The target is a DUF2470 domain-containing protein from Streptomyces.

Target sequence: MPLFRPRSPQPVERTRALAPTAAERVRTLLTTAQSMTVVTDGRAEEVHRLDGTDAMGRVHLHDPAEAALHPEAERTPVRLEFTDIAPTAVRDRLRARLTVTGILEAPYAAHSTESFCMEYGQALLETPQGRSFVTLEQLHAVTTDPLATCEAGMLTHLVDRHGELVPLLVRLVTPHPRPGVQRVVPLALDRYGLTLRLEYAHTHVDERLPFRTPVDHPDEVRPQIHALLAAAHHAPYRSGLTA

Starting nanobody, numbered sequentially along the chain: EVQLVESGGGLVQPGGSLRLSCAASGRTDSIFISAWFRQAPGQEREFVAGISSGGTLRLYADSVRGRFTNSRDNSKNTLYLQMNSLRAEDTAVYYCAAYDSLEAFLSSRGLPHAYWGQGTLVTVSS

Predicted complex (target, then binder):
Amino acid sequence: MPLFRPRSPQPVERTRALAPTAAERVRTLLTTAQSMTVVTDGRAEEVHRLDGTDAMGRVHLHDPAEAALHPEAERTPVRLEFTDIAPTAVRDRLRARLTVTGILEAPYAAHSTESFCMEYGQALLETPQGRSFVTLEQLHAVTTDPLATCEAGMLTHLVDRHGELVPLLVRLVTPHPRPGVQRVVPLALDRYGLTLRLEYAHTHVDERLPFRTPVDHPDEVRPQIHALLAAAHHAPYRSGLTA
Amino acid sequence: EVQLVESGGGLVQPGGSLRLSCAASGRTDSIFISAWFRQAPGQEREFVAGISSGGTLRLYADSVRGRFTNSRDNSKNTLYLQMNSLRAEDTAVYYCAAYDSLEAFLSSRGLPHAYWGQGTLVTVSS
């Protein structure tokens, strides 16, 4: 059973991105993961990434159309499992689960078993917002988020150095949250904005605060965060933000 | 510890067939992946075929796919490589390797962390 409840699909036609697409999230997770669980032959084993590479240094994904010319008698099913864990102290730190399925093939390089080729089947991204399938074409059309390798440090810095200011950001949330928020914690940061977790007594909600413009480099994040804090400072005060 | 002994090599004409054997002894219950590698003179050792202890993981190098078949006989702790339609470029010393886990097989040091046999020579010549 998945840990997340699926949501109804929403139209994806937008002229300006306010959040990463599923393909962008998958691409970034594959870049940042320290390990993956490889499931094949009735066994599940953790495999660490190669030093200096991302997870795709272990497994090179191939187009299924090219592989479909081979007889199926020697096809080894494989599932790769990844988890995305929040770097901040929130209730329920599991941000997403990614499952990539396909057929395991020969080693990528003739002289090494460090990495293998895999015929791509599908990728399933599971988040609290729902489930998304991602094709290889979609993965090839996106790049890793420019904040991927610095996200954790930026989130923990925000908590450690600006923790008293984070609750003010709730003033920017639309529609306004219901009363009873007990704690506000930065959950995620990407080129499009900041995600806050609003914790209630027995549940939580996640809210996006988009940047004015998407960032292309980590140096652009600080001005964007300052702009959000300044906007929150000038936003109308709302009773009931804290219960 | 695991000991591996290959046999079955020899001289064969192009288009011919050979069956290599790899007899395993010692702590064979720890083996998860068994693999065949080969090394031609002046070349680096290269992967040929792999099989898991359960038999469902089966991998072949593209150069041998469809011509070679990896198999095992659990009652004899023996692995086989059936080589058909042999070509001159298949000439090499063939080595059996065993790994305790998928991680060991996929590690950056997978070749140094395998148990190895001594090799058996296969010569494909007219």

All structures and effects on binding here are computed rather than measured, with each verdict resting on how a predicted interface is rated.

## Step 1: L59Y

What happens when L59Y puts tyrosine into CDR2 of the starting design, the first reference?

The calculation strongly disfavors it. Binder L59 rests against target L104, E105 and F116, whereas the variant has no reliable placement. This largely nonpolar patch may lack room for a tyrosine ring.

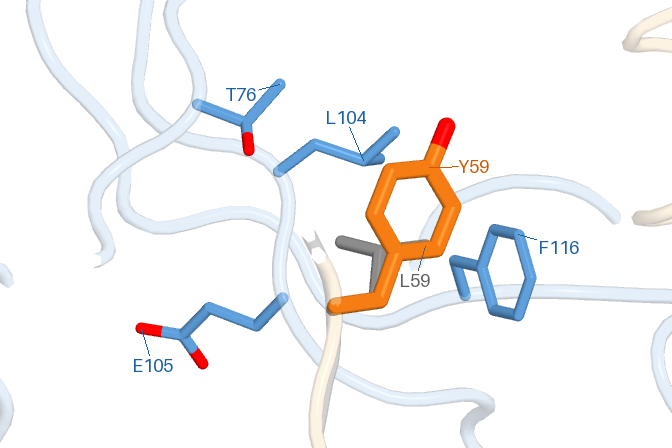
L59Y overlaid on the reference pose, with the old side chain gray, the new one orange, and target T76, L104, E105 and F116 blue. Only one of the repeated predictions is pictured each time, with dashes for its possible hydrogen bonds; the description keeps to bonds found in a majority of the models.

## Step 2: S107I

How does S107I in CDR3 fare?

It is heavily disfavored. The serine only grazes target R58 and E114, yet isoleucine leaves the binding mode uncertain. Such faint contacts do not explain the loss.

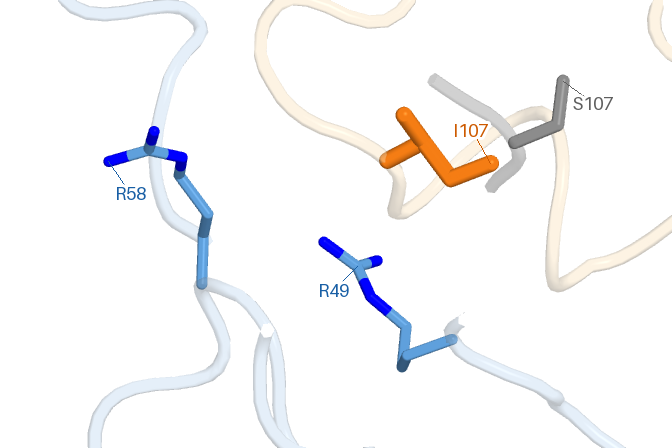
S107I beside target R49 and R58.

## Step 3: F105D+S108N

What follows from the CDR3 pair F105D+S108N?

The pair is disfavored by a wide margin. Binder F105 lies against target T113 and F116, with a backbone hydrogen bond to T113, while binder S108 touches target E114. No dependable complex emerges for the variant. Replacing a packed ring with a charge is a plausible cause, though neither change is tested alone.

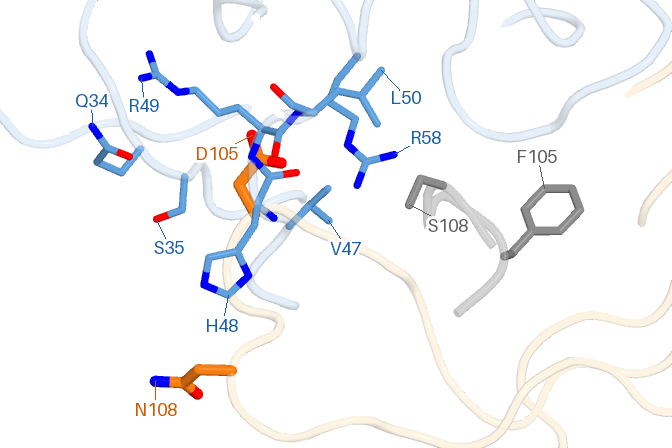
F105D+S108N overlaid on the reference pose, with target Q34, S35, V47, H48, R49, L50 and R58.

## Step 4: F32Y

Does adding a hydroxyl in CDR1 through F32Y matter?

The calculation favors it, and this design becomes the reference. Phenylalanine leans on target D41 and R43; tyrosine keeps the R43 contact and hydrogen-bonds to D41, probably benefiting from a donor beside that carboxylate.

The pose also shifts. Binder F47 reaches target A106, and binder L57 gains packing and a backbone hydrogen bond at D41. Binder T56 loses its backbone bond there, and binder F37 and L59 leave target T113 and F116, respectively.

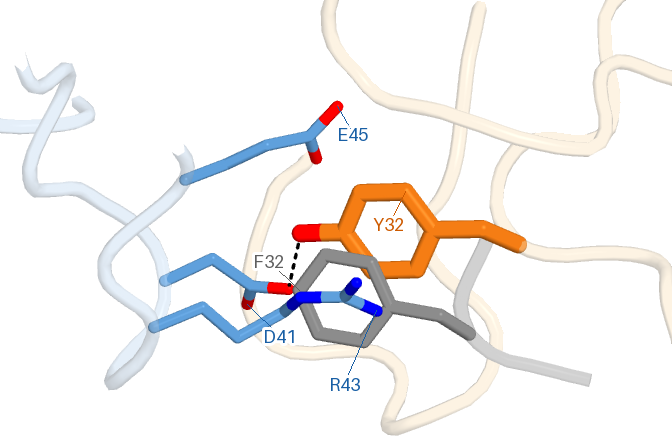
F32Y beside target D41, R43 and E45.

## Step 5: Y32N+S108T

What is the effect of Y32N+S108T, spanning CDR1 and CDR3?

It is strongly disfavored. In the reference, binder Y32 engages target D41 and R43, and binder S108 now hydrogen-bonds to target D51. The variant cannot be placed reliably. Asparagine may fall short, or threonine's branch may crowd the loop.

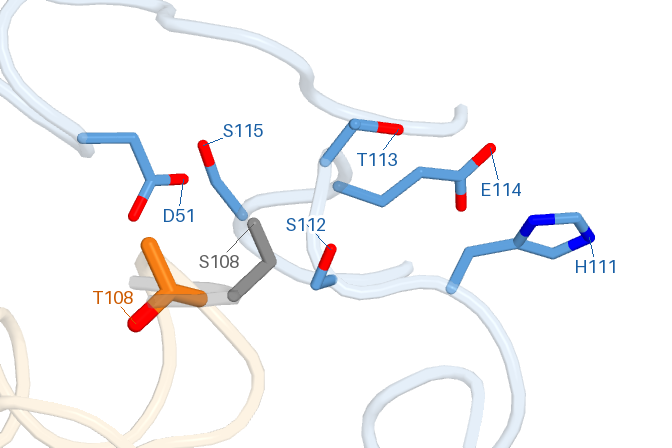
S108T overlaid on the reference pose, with target D51, H111, S112, T113, E114 and S115.

## Step 6: R109V

What does removing a CDR3 charge with R109V do?

The calculation has no clear preference, so the reference keeps arginine. That side chain merely brushes target D51, S112 and E114, while valine settles against target P107. Neither arrangement appears to contribute much.

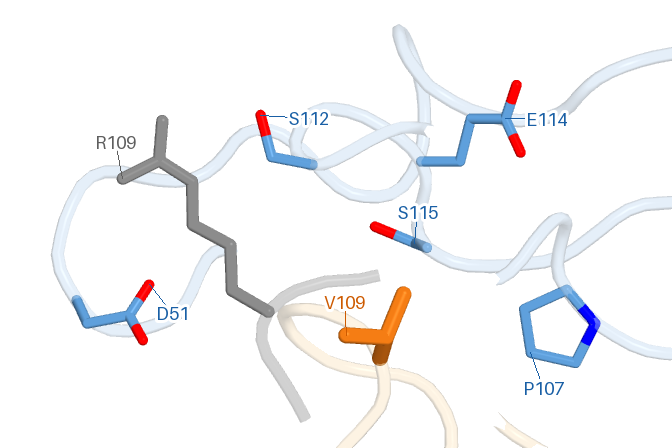
R109V near target D51, P107, S112, E114 and S115.

## Step 7: L102K

How is L102K in CDR3 judged?

Lysine is sharply disfavored. Binder L102 nestles against target V38, T40 and E45, with a backbone hydrogen bond to E45. The variant's position is unresolved, suggesting that burying a charge here costs more than the nearby glutamate can repay.

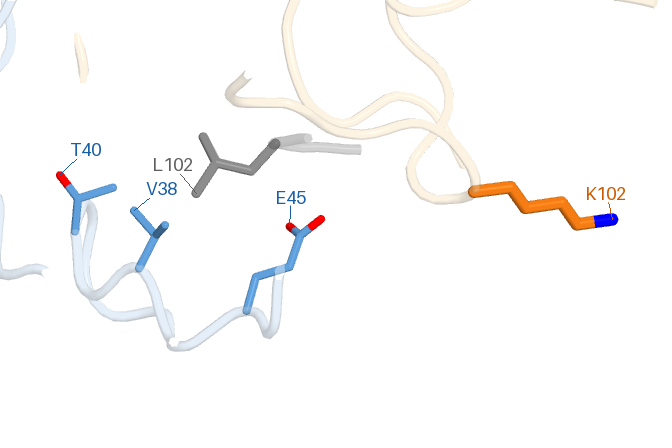
L102K overlaid on the reference pose, with target V38, T40 and E45.

## Step 8: Y32W+S101E

What comes of Y32W+S101E?

The calculation heavily disfavors the combination and finds no trustworthy arrangement. Tryptophan lacks the hydroxyl that binder Y32 offers target D41. In CDR3, S101 only skims target E45, so a glutamate there could bring like charges together. Either change might be responsible.

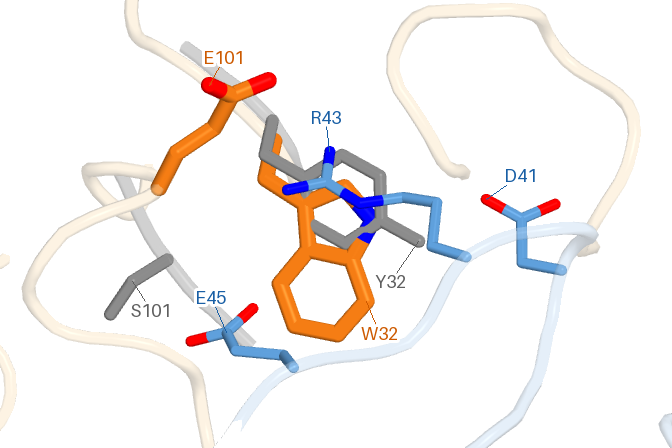
Y32W+S101E overlaid on the reference pose, with target D41, R43 and E45.

## Step 9: Y32N+G110R

How does Y32N+G110R compare with the reference?

It is strongly disfavored, with no credible pose. Binder G110 in CDR3 has no lasting target contact, whereas binder Y32 meets target D41 and R43. Losing that tyrosine is a suspect shared with step 5, but replacing glycine could also strain the loop.

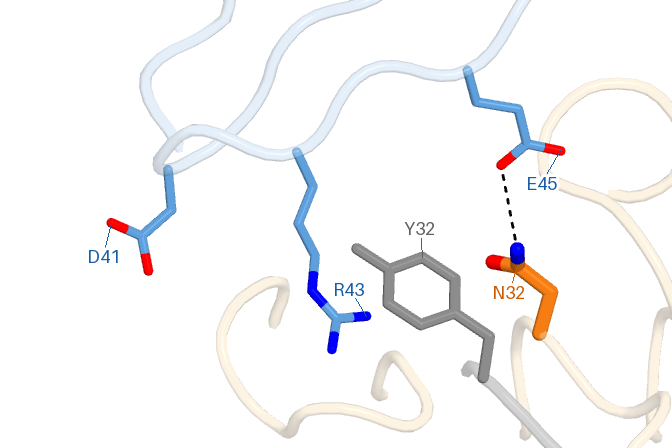
Y32N beside target D41, R43 and E45.

## Step 10: L106M+S108G

What happens with L106M+S108G in CDR3?

The pair is favored, and both changes enter the reference. Binder L106 touches target F116; methionine keeps that contact, packs against target R58 and restores a backbone hydrogen bond to it seen in the starting design. Glycine gives up the serine's bonds to target D51. A more flexible side chain and backbone may help the loop settle, but the credit cannot be divided.

As the pose shifts, binder F37 and F47 meet target T113, and binder T56 regains its backbone bond to target D41. Binder L57 leaves D41, and F47 leaves target A106.

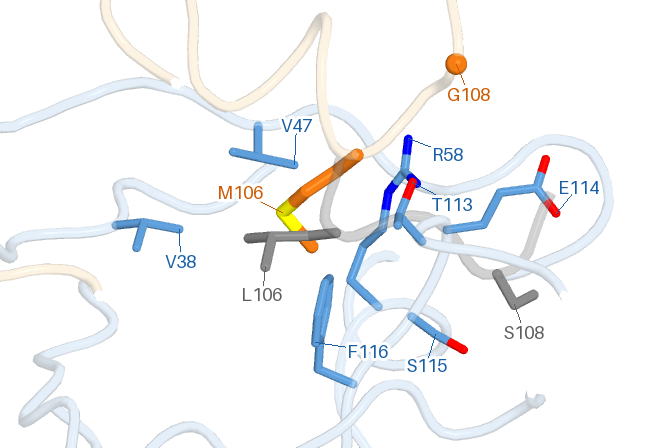
L106M+S108G with target V38, V47, R58, T113, E114, S115 and F116.

## Step 11: F105W

What does a larger CDR3 ring, F105W, do?

The calculation disfavors it by a large margin. Binder F105 sits against target T113 and F116, but tryptophan yields no reliable complex. The space may be too tight for two fused rings.

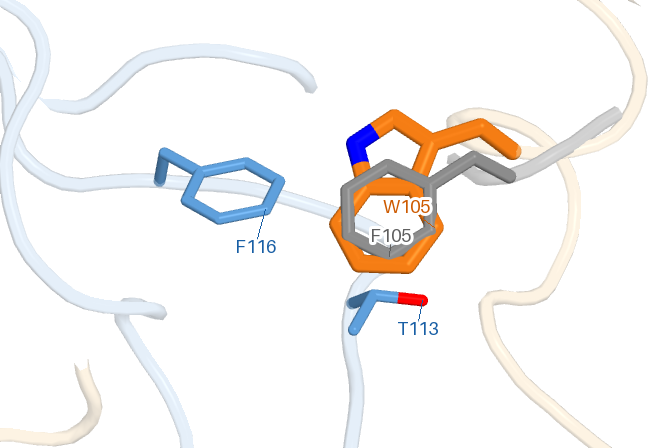
F105W overlaid on the reference pose, with target T113 and F116.

## Step 12: E103F

How does trading acid for aromatic with E103F in CDR3 fare?

It is disfavored. Binder E103 contacts target V47 and H48, hydrogen-bonding to both the backbone and side chain of H48. Phenylalanine instead meets target M36, V47 and F116, with a backbone bond to target E45.

The binder shifts, gaining contacts at target L104, E45 and P107 while losing framework contacts at target H111 and T113. The new nonpolar packing apparently cannot offset these losses and the missing H48 bonds.

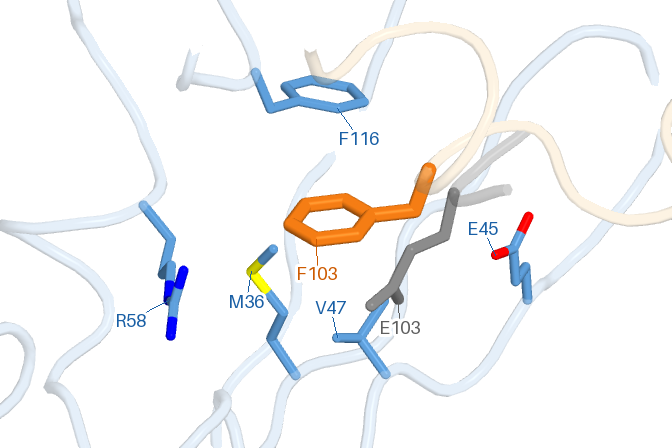
E103F, with the old binder overlaid on the new pose, near target M36, E45, V47, R58 and F116.

## Step 13: F105Y

What about adding just a hydroxyl, with F105Y?

This is strongly disfavored, and the binder's placement becomes uncertain. Where phenylalanine meets target T113 and F116, a hydroxyl may clash or be buried without a partner. Together with step 11, this suggests a closely fitted site.

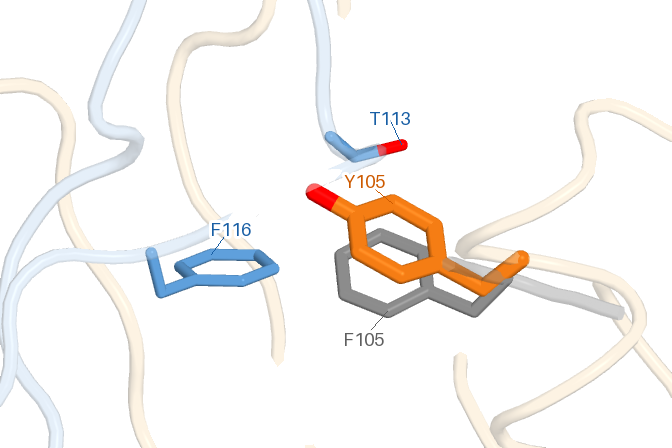
F105Y overlaid on the reference pose, with target T113 and F116.

## Step 14: Y32Q

How does Y32Q in CDR1 turn out?

The calculation heavily disfavors glutamine. Binder Y32 hydrogen-bonds to target D41 and now lies across target D41, R43 and E45; glutamine offers only a hydrogen bond to R43. Binder T56 also loses its backbone bond to D41, and binder M106 its packing on target R58. Polarity alone seems a poor substitute for the ring.

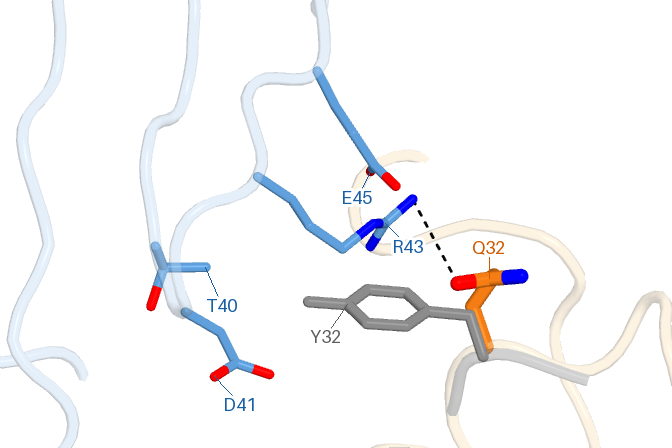
Y32Q beside target T40, D41, R43 and E45.

## Step 15: L57I+L102R

What results from L57I+L102R, in CDR2 and CDR3?

The pair is sharply disfavored and has no dependable pose. Binder L57 touches target T76, and binder L102 covers target V38, E45 and V47. Arginine echoes the charge introduced in step 7, though isoleucine may also contribute.

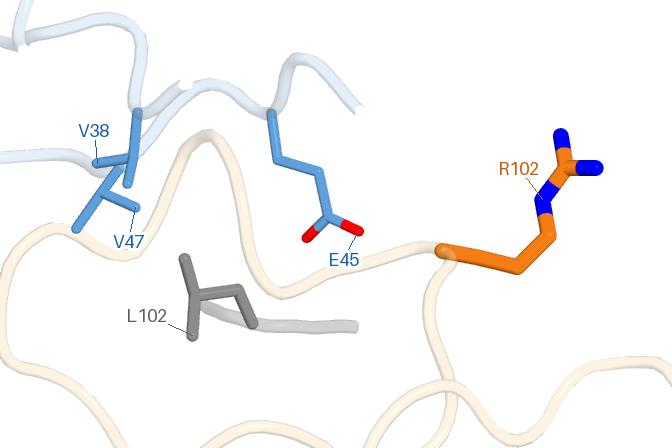
L102R overlaid on the reference pose, with target V38, E45 and V47.

## Step 16: S52M

What does lengthening a CDR2 side chain with S52M do?

It is disfavored by a wide margin. Methionine replaces the serine's hydrogen bond to target D41 with packing on target T40 and D41. That aspartate also loses its bond to binder Y32 and its backbone bond with binder T56. Depriving the carboxylate of partners probably outweighs the framework's added backbone bonds to target A110 and H111.

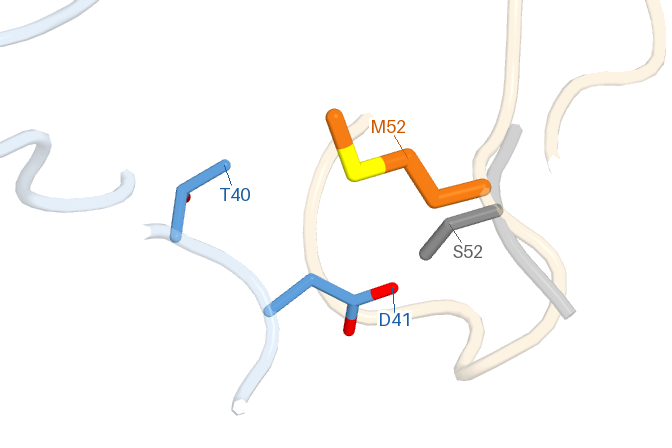
S52M beside target T40 and D41.

## Step 17: L102F

How is the aromatic change L102F in CDR3 judged?

It is neither clearly favored nor disfavored, so leucine stays. Phenylalanine preserves the contact with target V38 and the backbone bond to target E45, while trading packing on target E45 and V47 for L104. The framework gains contacts with target A110 and H111. This position seems to tolerate extra nonpolar bulk.

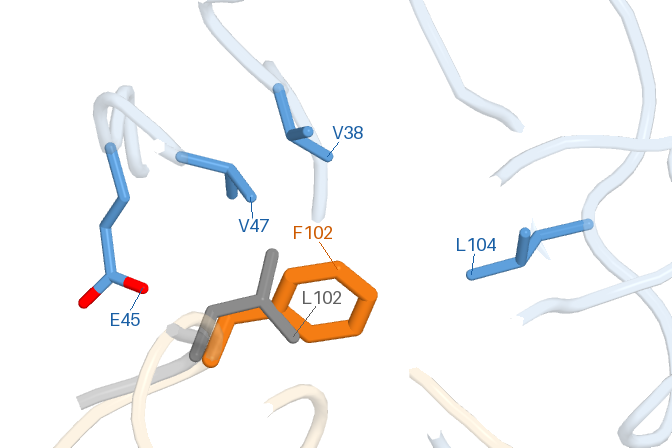
L102F beside target V38, E45, V47 and L104.

## The resulting design

The best design carries F32Y+L106M+S108G, and the calculation strongly favors it over the start, with a confidently predicted interface.

Final sequence: EVQLVESGGGLVQPGGSLRLSCAASGRTDSIYISAWFRQAPGQEREFVAGISSGGTLRLYADSVRGRFTNSRDNSKNTLYLQMNSLRAEDTAVYYCAAYDSLEAFMSGRGLPHAYWGQGTLVTVSS

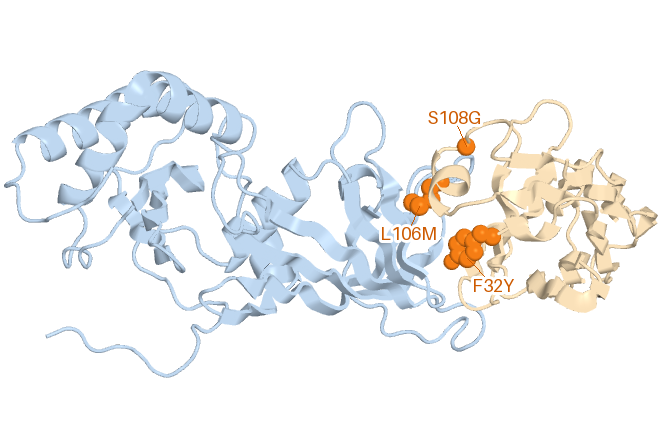
The whole final complex, with the target pale blue, the binder pale orange and side chains that differ from the start as orange spheres.

## What this target wants

The predictions favor hydrogen-bond partners around target D41: binder Y32, S52 and T56. Tyrosine, with both a ring and a hydroxyl, is the best residue tried at 32.

In CDR3, they favor leucine or phenylalanine at 102 against target V38, glutamate at 103 for target H48, and phenylalanine at 105 against target T113 and F116. Binder M106 and G108 are supported only as a pair. In CDR2, leucine at 59 suits the patch around target L104, while framework F37 and F47, never varied, add packing on target T113.

For predicted binding, avoid positive charge at binder position 102, larger aromatics at 59 or 105, isoleucine at 107, and trading the hydrogen bonds to target D41 or H48 for nonpolar contact.